Engineer: The target is the putative mutator protein MutT4 from Eubacteriales, possibly just one domain of it. The binder is a nanobody, numbered sequentially along its chain.

Target sequence: MKRIYPTRPIVAASPMVLWSGKVLLVRRRLEPSSGMWSFPGGVIELGETARDTAAREAFEECGIKIKVCELLGNVDSIFHDEKNQVMFHYVILVFRSEYLSGDIHNCDEHEETRWMPLSATGNYKLTRTASLALNWCGAISS

Starting nanobody: QVQLQESGGGLVQPGGSLRLSCAASGTRLRYRIVGWYRQAPGKERELVASIYGKDDTHYAESVEGRFTISRDNVKNTLYLQMNSLKPEDTAMYYCRDISSGSWGQGTQVTVSS

In silico complex, binder last:
Amino acid sequence: MKRIYPTRPIVAASPMVLWSGKVLLVRRRLEPSSGMWSFPGGVIELGETARDTAAREAFEECGIKIKVCELLGNVDSIFHDEKNQVMFHYVILVFRSEYLSGDIHNCDEHEETRWMPLSATGNYKLTRTASLALNWCGAISS
Amino acid sequence: QVQLQESGGGLVQPGGSLRLSCAASGTRLRYRIVGWYRQAPGKERELVASIYGKDDTHYAESVEGRFTISRDNVKNTLYLQMNSLKPEDTAMYYCRDISSGSWGQGTQVTVSS
Repeated sequence: MKRIYPTRPIVAASPMVLWSGKVLLVRRRLEPSSGMWSFPGGVIELGETARDTAAREAFEECGIKIKVCELLGNVDSIFHDEKNQVMFHYVILVFRSEYLSGDIHNCDEHEETRWMPLSATGNYKLTRTASLALNWCGAISS
Repeated sequence: QVQLQESGGGLVQPGGSLRLSCAASGTRLRYRIVGWYRQAPGKERELVASIYGKDDTHYAESVEGRFTISRDNVKNTLYLQMNSLKPEDTAMYYCRDISSGSWGQGTQVTVSS
């Protein structure tokens, strides 16, 4: 699958994982949005439901098992180069999710993985996806 | 600060090959969008090839099938293998960290008989 300069939009799924007043966030190494905090997540593989993707990515990237709950919404994540050509185009489905088990660990694609208090998220550089989804749940500034 | 240093340019006959290298410091190419651009006399710089993530590559139509971009993450070095060179490939070739907008100094490739 070609992710940079793709020939079509790429669908992805992310869990917004909640536990004890905290949300699971990862600090991205890769573009787009390198250095910003977001949810774990990834591309929906052929034959996989979006919910299965959210659960799989939480485990693969962060080492945890989750209960995937309701769909919160989708985000169109579109980035252009200096010649105004589309470099990245993701449609990201975000699911409210609950922590079940596992100790978090970090994968190579992330600078850091953290249970971040919901009250503190405003102090961090969040991706548009994370910022919108936290707002949909009324979690920002609570 | 990002520093990019190209090498491997030179004079080559049509149909020949060259391999360009770009040594990088102040950035980890593995995590960036990186690529090669070229500028022929009187023309704007154009993207030749880019690489992102593990193997995600993009090529200009004019070079696809002839050029191959690659990256050595241990040496932190970007490469461009240029095969079946044509006079139209004559240009200054630049390495770029597209994510930061940083440019190398360039290396001249001249394809002529």

Where is the site?

Analyst: It lies mostly on target loops: the N-terminal stretch from M1 to Y5, then R29, L30, E31, S34, E82, K83, D108 and E109. A strand contributes M87 and F88, so the surface mixes charged and hydrophobic side chains. All structures and binding outcomes here are computed, with no experiment behind them. Each candidate is compared with the parent, the best design up to that point.

Engineer: Is Y31W something I'd regret ordering, binding-wise?

Analyst: No, it improves predicted binding. In CDR1, the binder's Y31 rests against the target's R29. Tryptophan keeps that contact and also reaches the target's L30 and D108, while the binder's Y52 loses its contact with L30. The broader ring probably covers more of this patch between target loops. Y31W is carried into the parent.

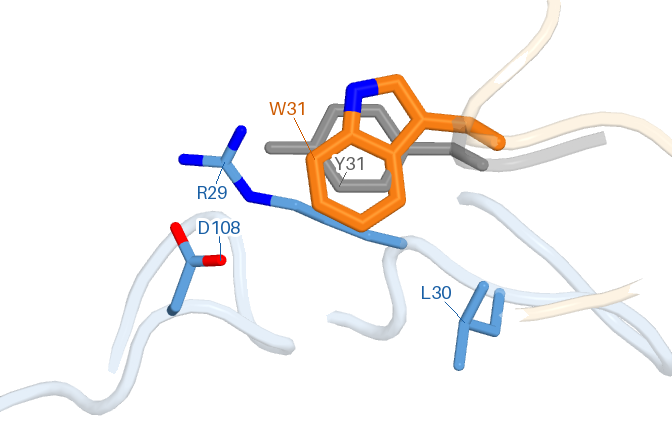
Y31W is shown near the target's R29, L30 and D108, with the old side chain gray, the new one orange and target residues blue. Each close-up shows one of several predicted models, with close polar atoms joined by dashes; some don't hold up in repeat predictions, and the text doesn't count them.

Engineer: Before I put I33W on the order sheet, does it hurt binding?

Analyst: Yes, predicted binding suffers badly. The binder's I33, also in CDR1, nestles against the target's I4, E31 and F88. With tryptophan there, the nanobody cannot be placed reliably on the target. I infer that the space suits a compact hydrophobic side chain and cannot hold a double ring.

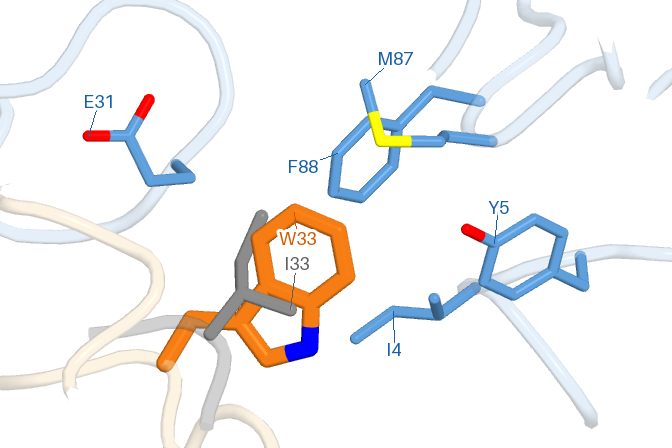
I33W is shown with the target's I4, Y5, E31, M87 and F88.

Engineer: Does R30Y retain, exceed or fall short of the parent's binding?

Analyst: It falls short in the prediction. The binder's R30, in CDR1, forms a salt bridge with the target's D108 in the starting design, though in this parent it only grazes the target's L30. The tyrosine candidate has no dependable bound structure. Losing a positive charge near D108 may matter, but the parent's faint contact does not establish that.

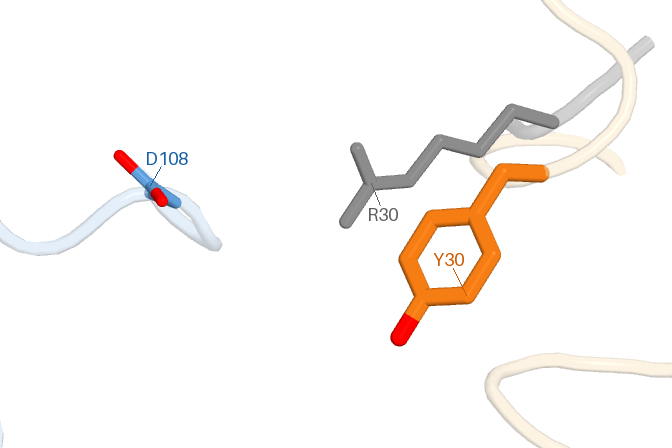
R30Y is shown with the target's D108.

Engineer: Would S50F make the binder better?

Analyst: Probably not; predicted binding looks about the same. The binder's S50, in CDR2, just brushes the target's I4 and Y5. Phenylalanine presses against both, and the binder's Y52 regains the target's L30. However, the binder's L47 loses target Y5, its D56 loses side-chain packing with target R3, and its R45 loses a backbone hydrogen bond to target K83. Gains and losses seem to cancel, so the parent keeps serine.

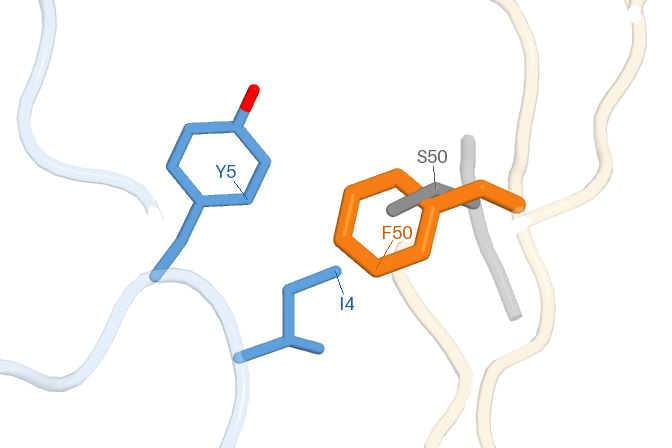
S50F is shown with the target's I4 and Y5.

Engineer: If we make D56Y, do we lose affinity?

Analyst: Yes, predicted affinity falls sharply. The binder's D56, in CDR2, lies along the target's K2 and R3 and hydrogen-bonds to the backbone of R3 and I4. Tyrosine leaves no credible binding arrangement. A short carboxylate is good at accepting hydrogen bonds from backbone NH groups, and a bulky ring probably cannot take over that role.

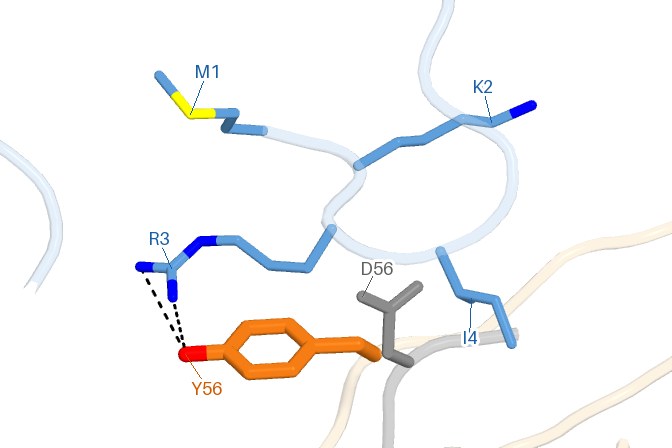
D56Y is shown with the target's M1, K2, R3 and I4.

Engineer: Would I regret ordering D56N?

Analyst: Probably; predicted binding gets worse. Asparagine still lies against the target's K2 and R3 and keeps the hydrogen bond to R3's backbone, but the bond to I4 disappears. The binder's Y52 picks up the target's L30, evidently without making up the difference. An amide has nearly aspartate's shape, yet swaps an accepting oxygen for a donor and drops the charge, which likely explains the loss.

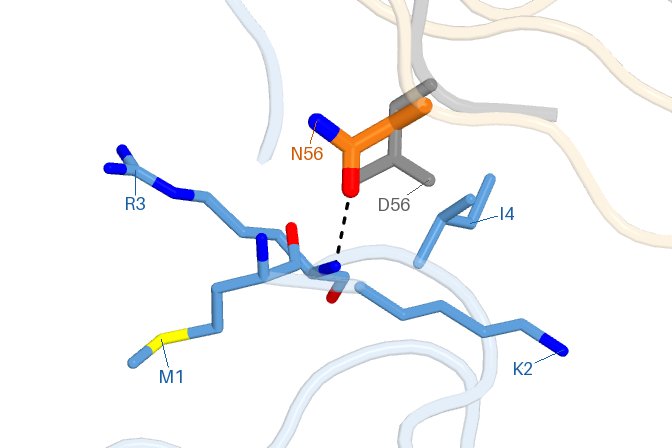
D56N is shown with the target's M1, K2, R3 and I4.

Engineer: Before D56I goes on the sheet, does it hurt binding?

Analyst: Yes, the model has it doing much worse. Where aspartate holds the backbone of the target's R3 and I4, isoleucine gives no trustworthy complex. Its side chain cannot form hydrogen bonds, so it would presumably leave those polar groups without a partner.

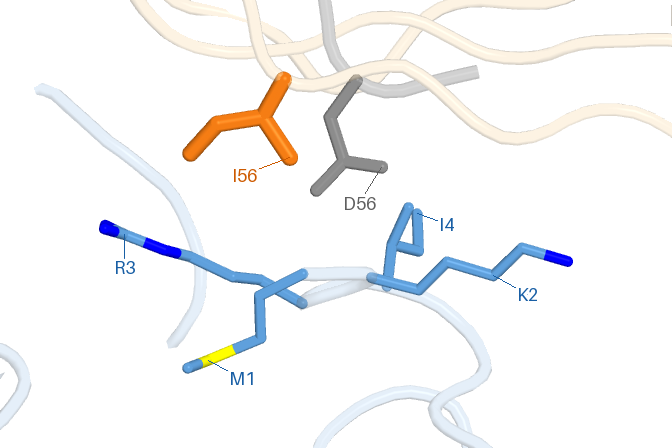
D56I is shown with the target's M1, K2, R3 and I4.

Engineer: Does Y52E match, beat or trail the parent?

Analyst: It trails by a wide margin in the prediction. The binder's Y52, in CDR2, sits against the target's I4, E31 and F88 and hydrogen-bonds to E31's backbone. With glutamate, the binding mode becomes uncertain. The likely trouble is a negative charge placed among hydrophobic side chains and beside an acidic one.

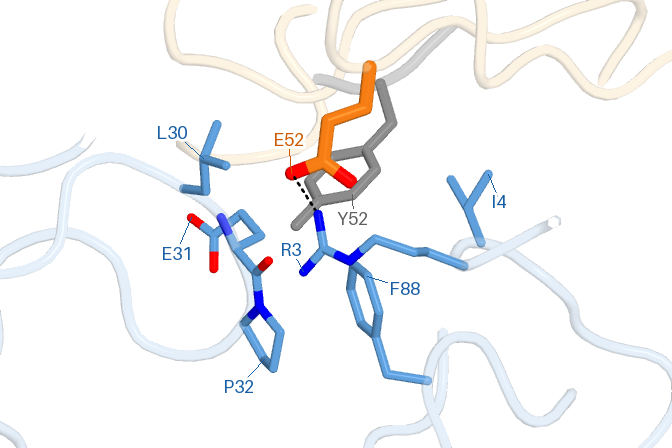
Y52E is shown with the target's R3, I4, L30, E31, P32 and F88.

Engineer: Would D56K be an improvement?

Analyst: Probably not; it looks far worse in the model. No reliable complex emerges to compare with aspartate's hold on the target's N-terminal backbone. Lysine donates hydrogen bonds where acceptors seem needed, and brings positive charge toward the target's K2 and R3. The parent keeps D56.

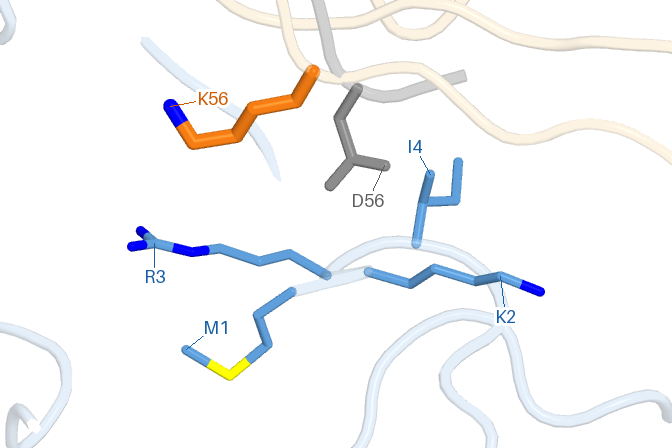
D56K is shown with the target's M1, K2, R3 and I4.

Engineer: Do we lose affinity with I33K?

Analyst: Yes, a large drop is predicted. Isoleucine's contacts with the target's I4, E31 and F88 give way to an unresolved binding mode. Lysine could in principle pair with E31, but burying its charge beside I4 and F88 is probably too costly. Together with the tryptophan result, this suggests that both size and hydrophobicity matter here.

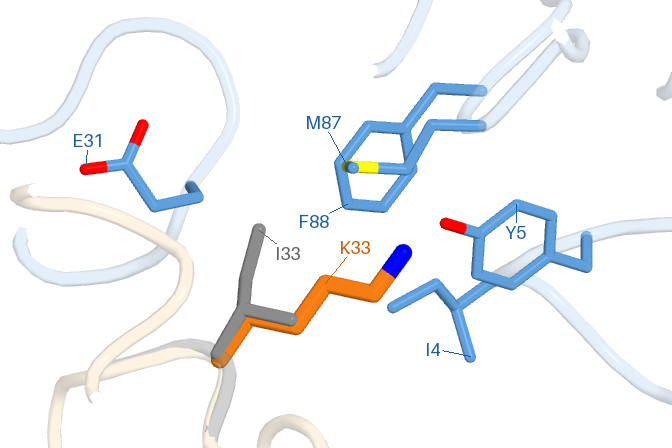
I33K is laid onto the parent's pose, with the target's I4, Y5, E31, M87 and F88.

Engineer: Is I98Q an order I'd regret?

Analyst: No, it is expected to bind better. The binder's I98, in CDR3, makes only glancing contact with the target's M87. Glutamine skims both M87 and the target's Y5. A polar side chain may suit this loosely packed spot, but such light contacts do not really explain the gain. I98Q joins Y31W in the parent.

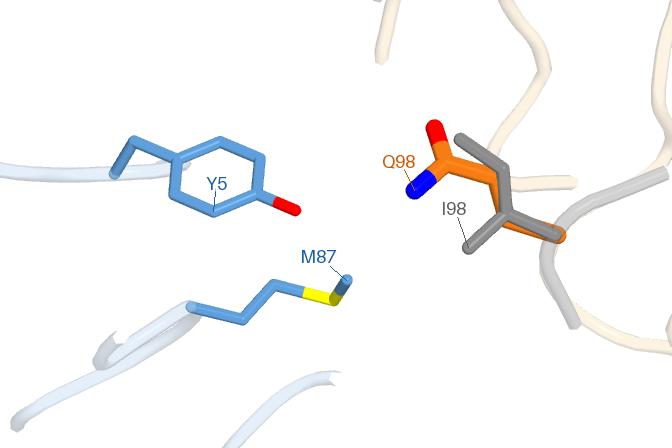
I98Q is shown with the target's Y5 and M87.

Engineer: Before I list Y52L, does it hurt binding?

Analyst: No, it is predicted to help. Leucine keeps tyrosine's contacts with the target's I4 and F88 and adds L30, while giving up both the packing and the hydrogen bond with E31. Nearby, the binder's W31 gains a backbone-to-backbone hydrogen bond with target E31, its R32 forms a salt bridge to that glutamate, and its I33 shifts from E31 to target M87. A smaller hydrophobic side chain seems to satisfy the greasy patch while freeing E31 to engage CDR1. The parent becomes Y31W+Y52L+I98Q.

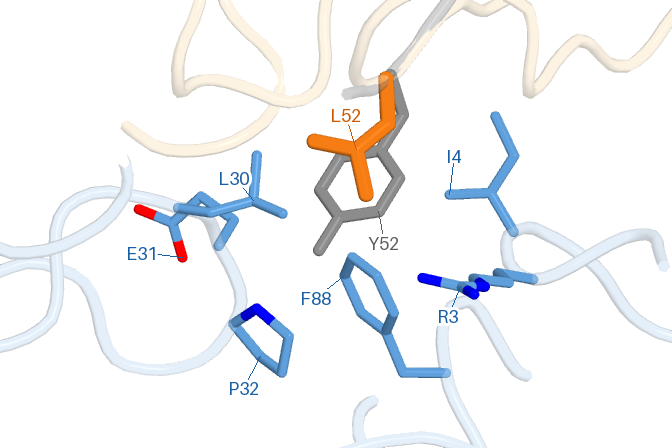
Y52L is shown with the target's R3, I4, L30, E31, P32 and F88.

Engineer: Does T57P retain, exceed or fall short of that parent's binding?

Analyst: Its computed binding falls short. The binder's T57, in CDR2, lightly touches the target's K2 and I4, and proline grazes only K2. The binder's I33 and L52 now lean on target E31, and its D55 meets target R3. But E31 loses its hydrogen bond with the binder's W31 and its salt bridge with R32, and I33 leaves target M87. Proline's rigid backbone may shift the loops enough to undo those interactions.

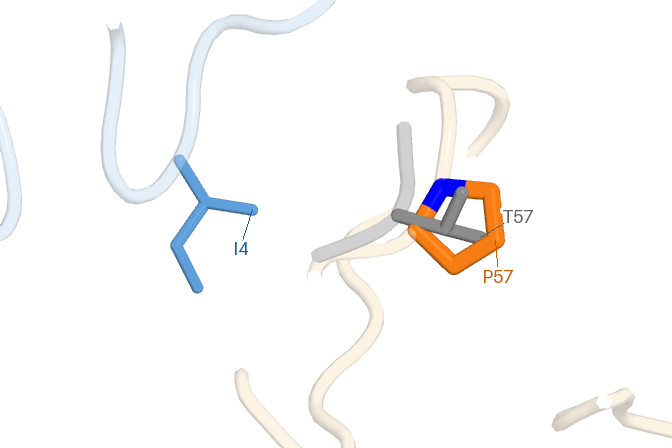
T57P is shown with the target's I4.

Engineer: Would S50D make the binder better?

Analyst: Probably not; the prediction is much worse. Serine only skirts the target's I4 and Y5, yet with aspartate the nanobody finds no convincing placement. Since phenylalanine is tolerated here, size is unlikely to be the problem. More plausibly, a charge fares poorly against these largely nonpolar neighbours.

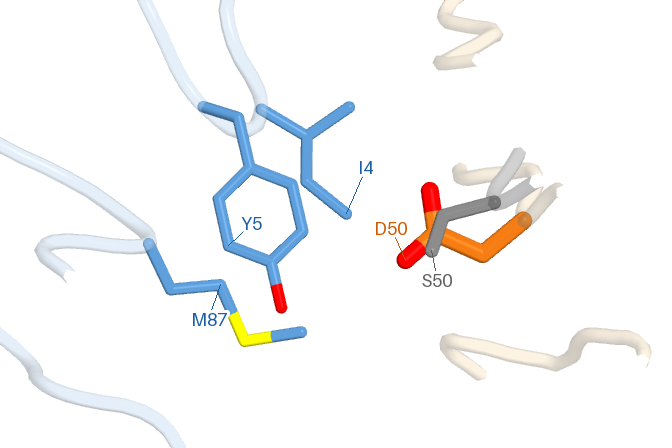
S50D is shown with the target's I4, Y5 and M87.

Engineer: If we make R30K, does affinity drop?

Analyst: No, modelled affinity is about unchanged. In the current parent, the binder's R30 forms a salt bridge with the target's D108, and lysine does the same. Either long, positive side chain appears to serve. With no clear gain, arginine stays.

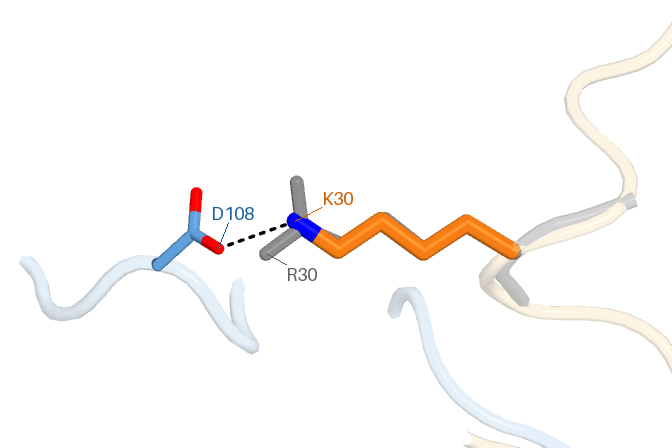
R30K is shown with the target's D108.

Engineer: Would I regret ordering R30S?

Analyst: Probably; predicted binding gets much worse. Serine makes no consistent contact with the target, so the salt bridge to D108 is gone. The binder's W31 also loses the target's D108 and E109, and its R32 loses the salt bridge with target E31. Taken with the tyrosine and lysine candidates, this suggests that a positive charge here helps hold CDR1 in place.

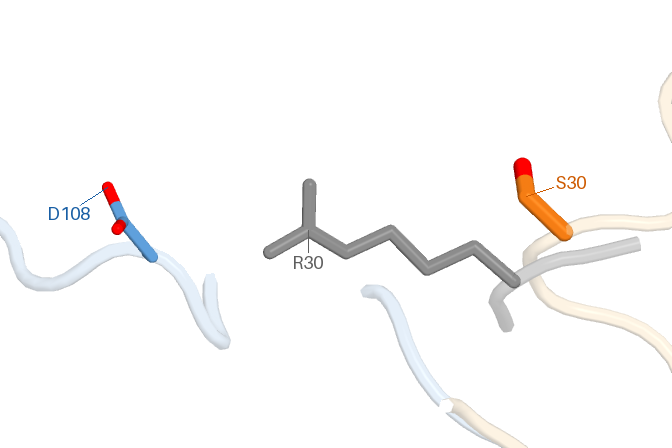
R30S is shown with the target's D108.

Engineer: Which design comes out best overall?

Analyst: Y31W+Y52L+I98Q. It is predicted to bind far better than the starting design, with moderate confidence in the modelled interface.

Final nanobody: QVQLQESGGGLVQPGGSLRLSCAASGTRLRWRIVGWYRQAPGKERELVASILGKDDTHYAESVEGRFTISRDNVKNTLYLQMNSLKPEDTAMYYCRDQSSGSWGQGTQVTVSS

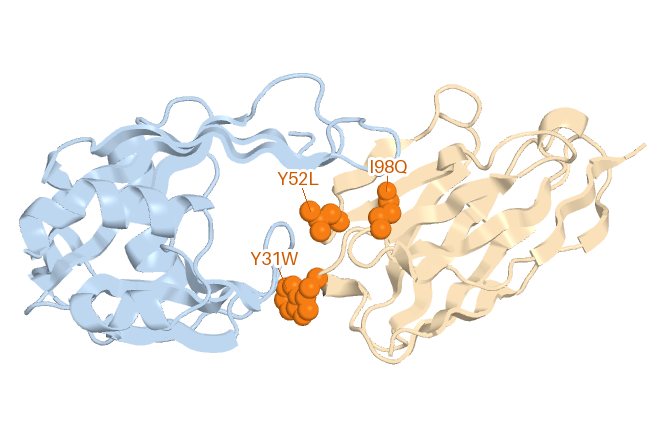
The whole final complex is shown with the target pale blue, the binder pale orange and the side chains that differ from the start as orange spheres.

Engineer: What does this target want from a binder?

Analyst: In CDR1, the predictions favor arginine or lysine at position 30 for the target's D108, and tryptophan at 31 across the target's R29, L30, D108 and E109. The binder's R32 pairs with target E31. Compact hydrophobic side chains suit the central patch: binder I33 against target I4 and M87, and binder L52 against target I4, L30 and F88. At binder position 56, aspartate beats every replacement tried, apparently by holding the target's N-terminal backbone. Glutamine is favored at 98 and hydrogen-bonds to target Y5 in the final model.

Other contacts go untested by mutation. The binder's Y37 and R96 engage target E82, its E44 and R45 engage target K83, and its L47 and H58 sit along the target's N-terminal stretch.

The predictions argue against aspartate at binder position 50, glutamate at 52, lysine or tryptophan at 33, proline at 57, and losing the charge at 30 or 56.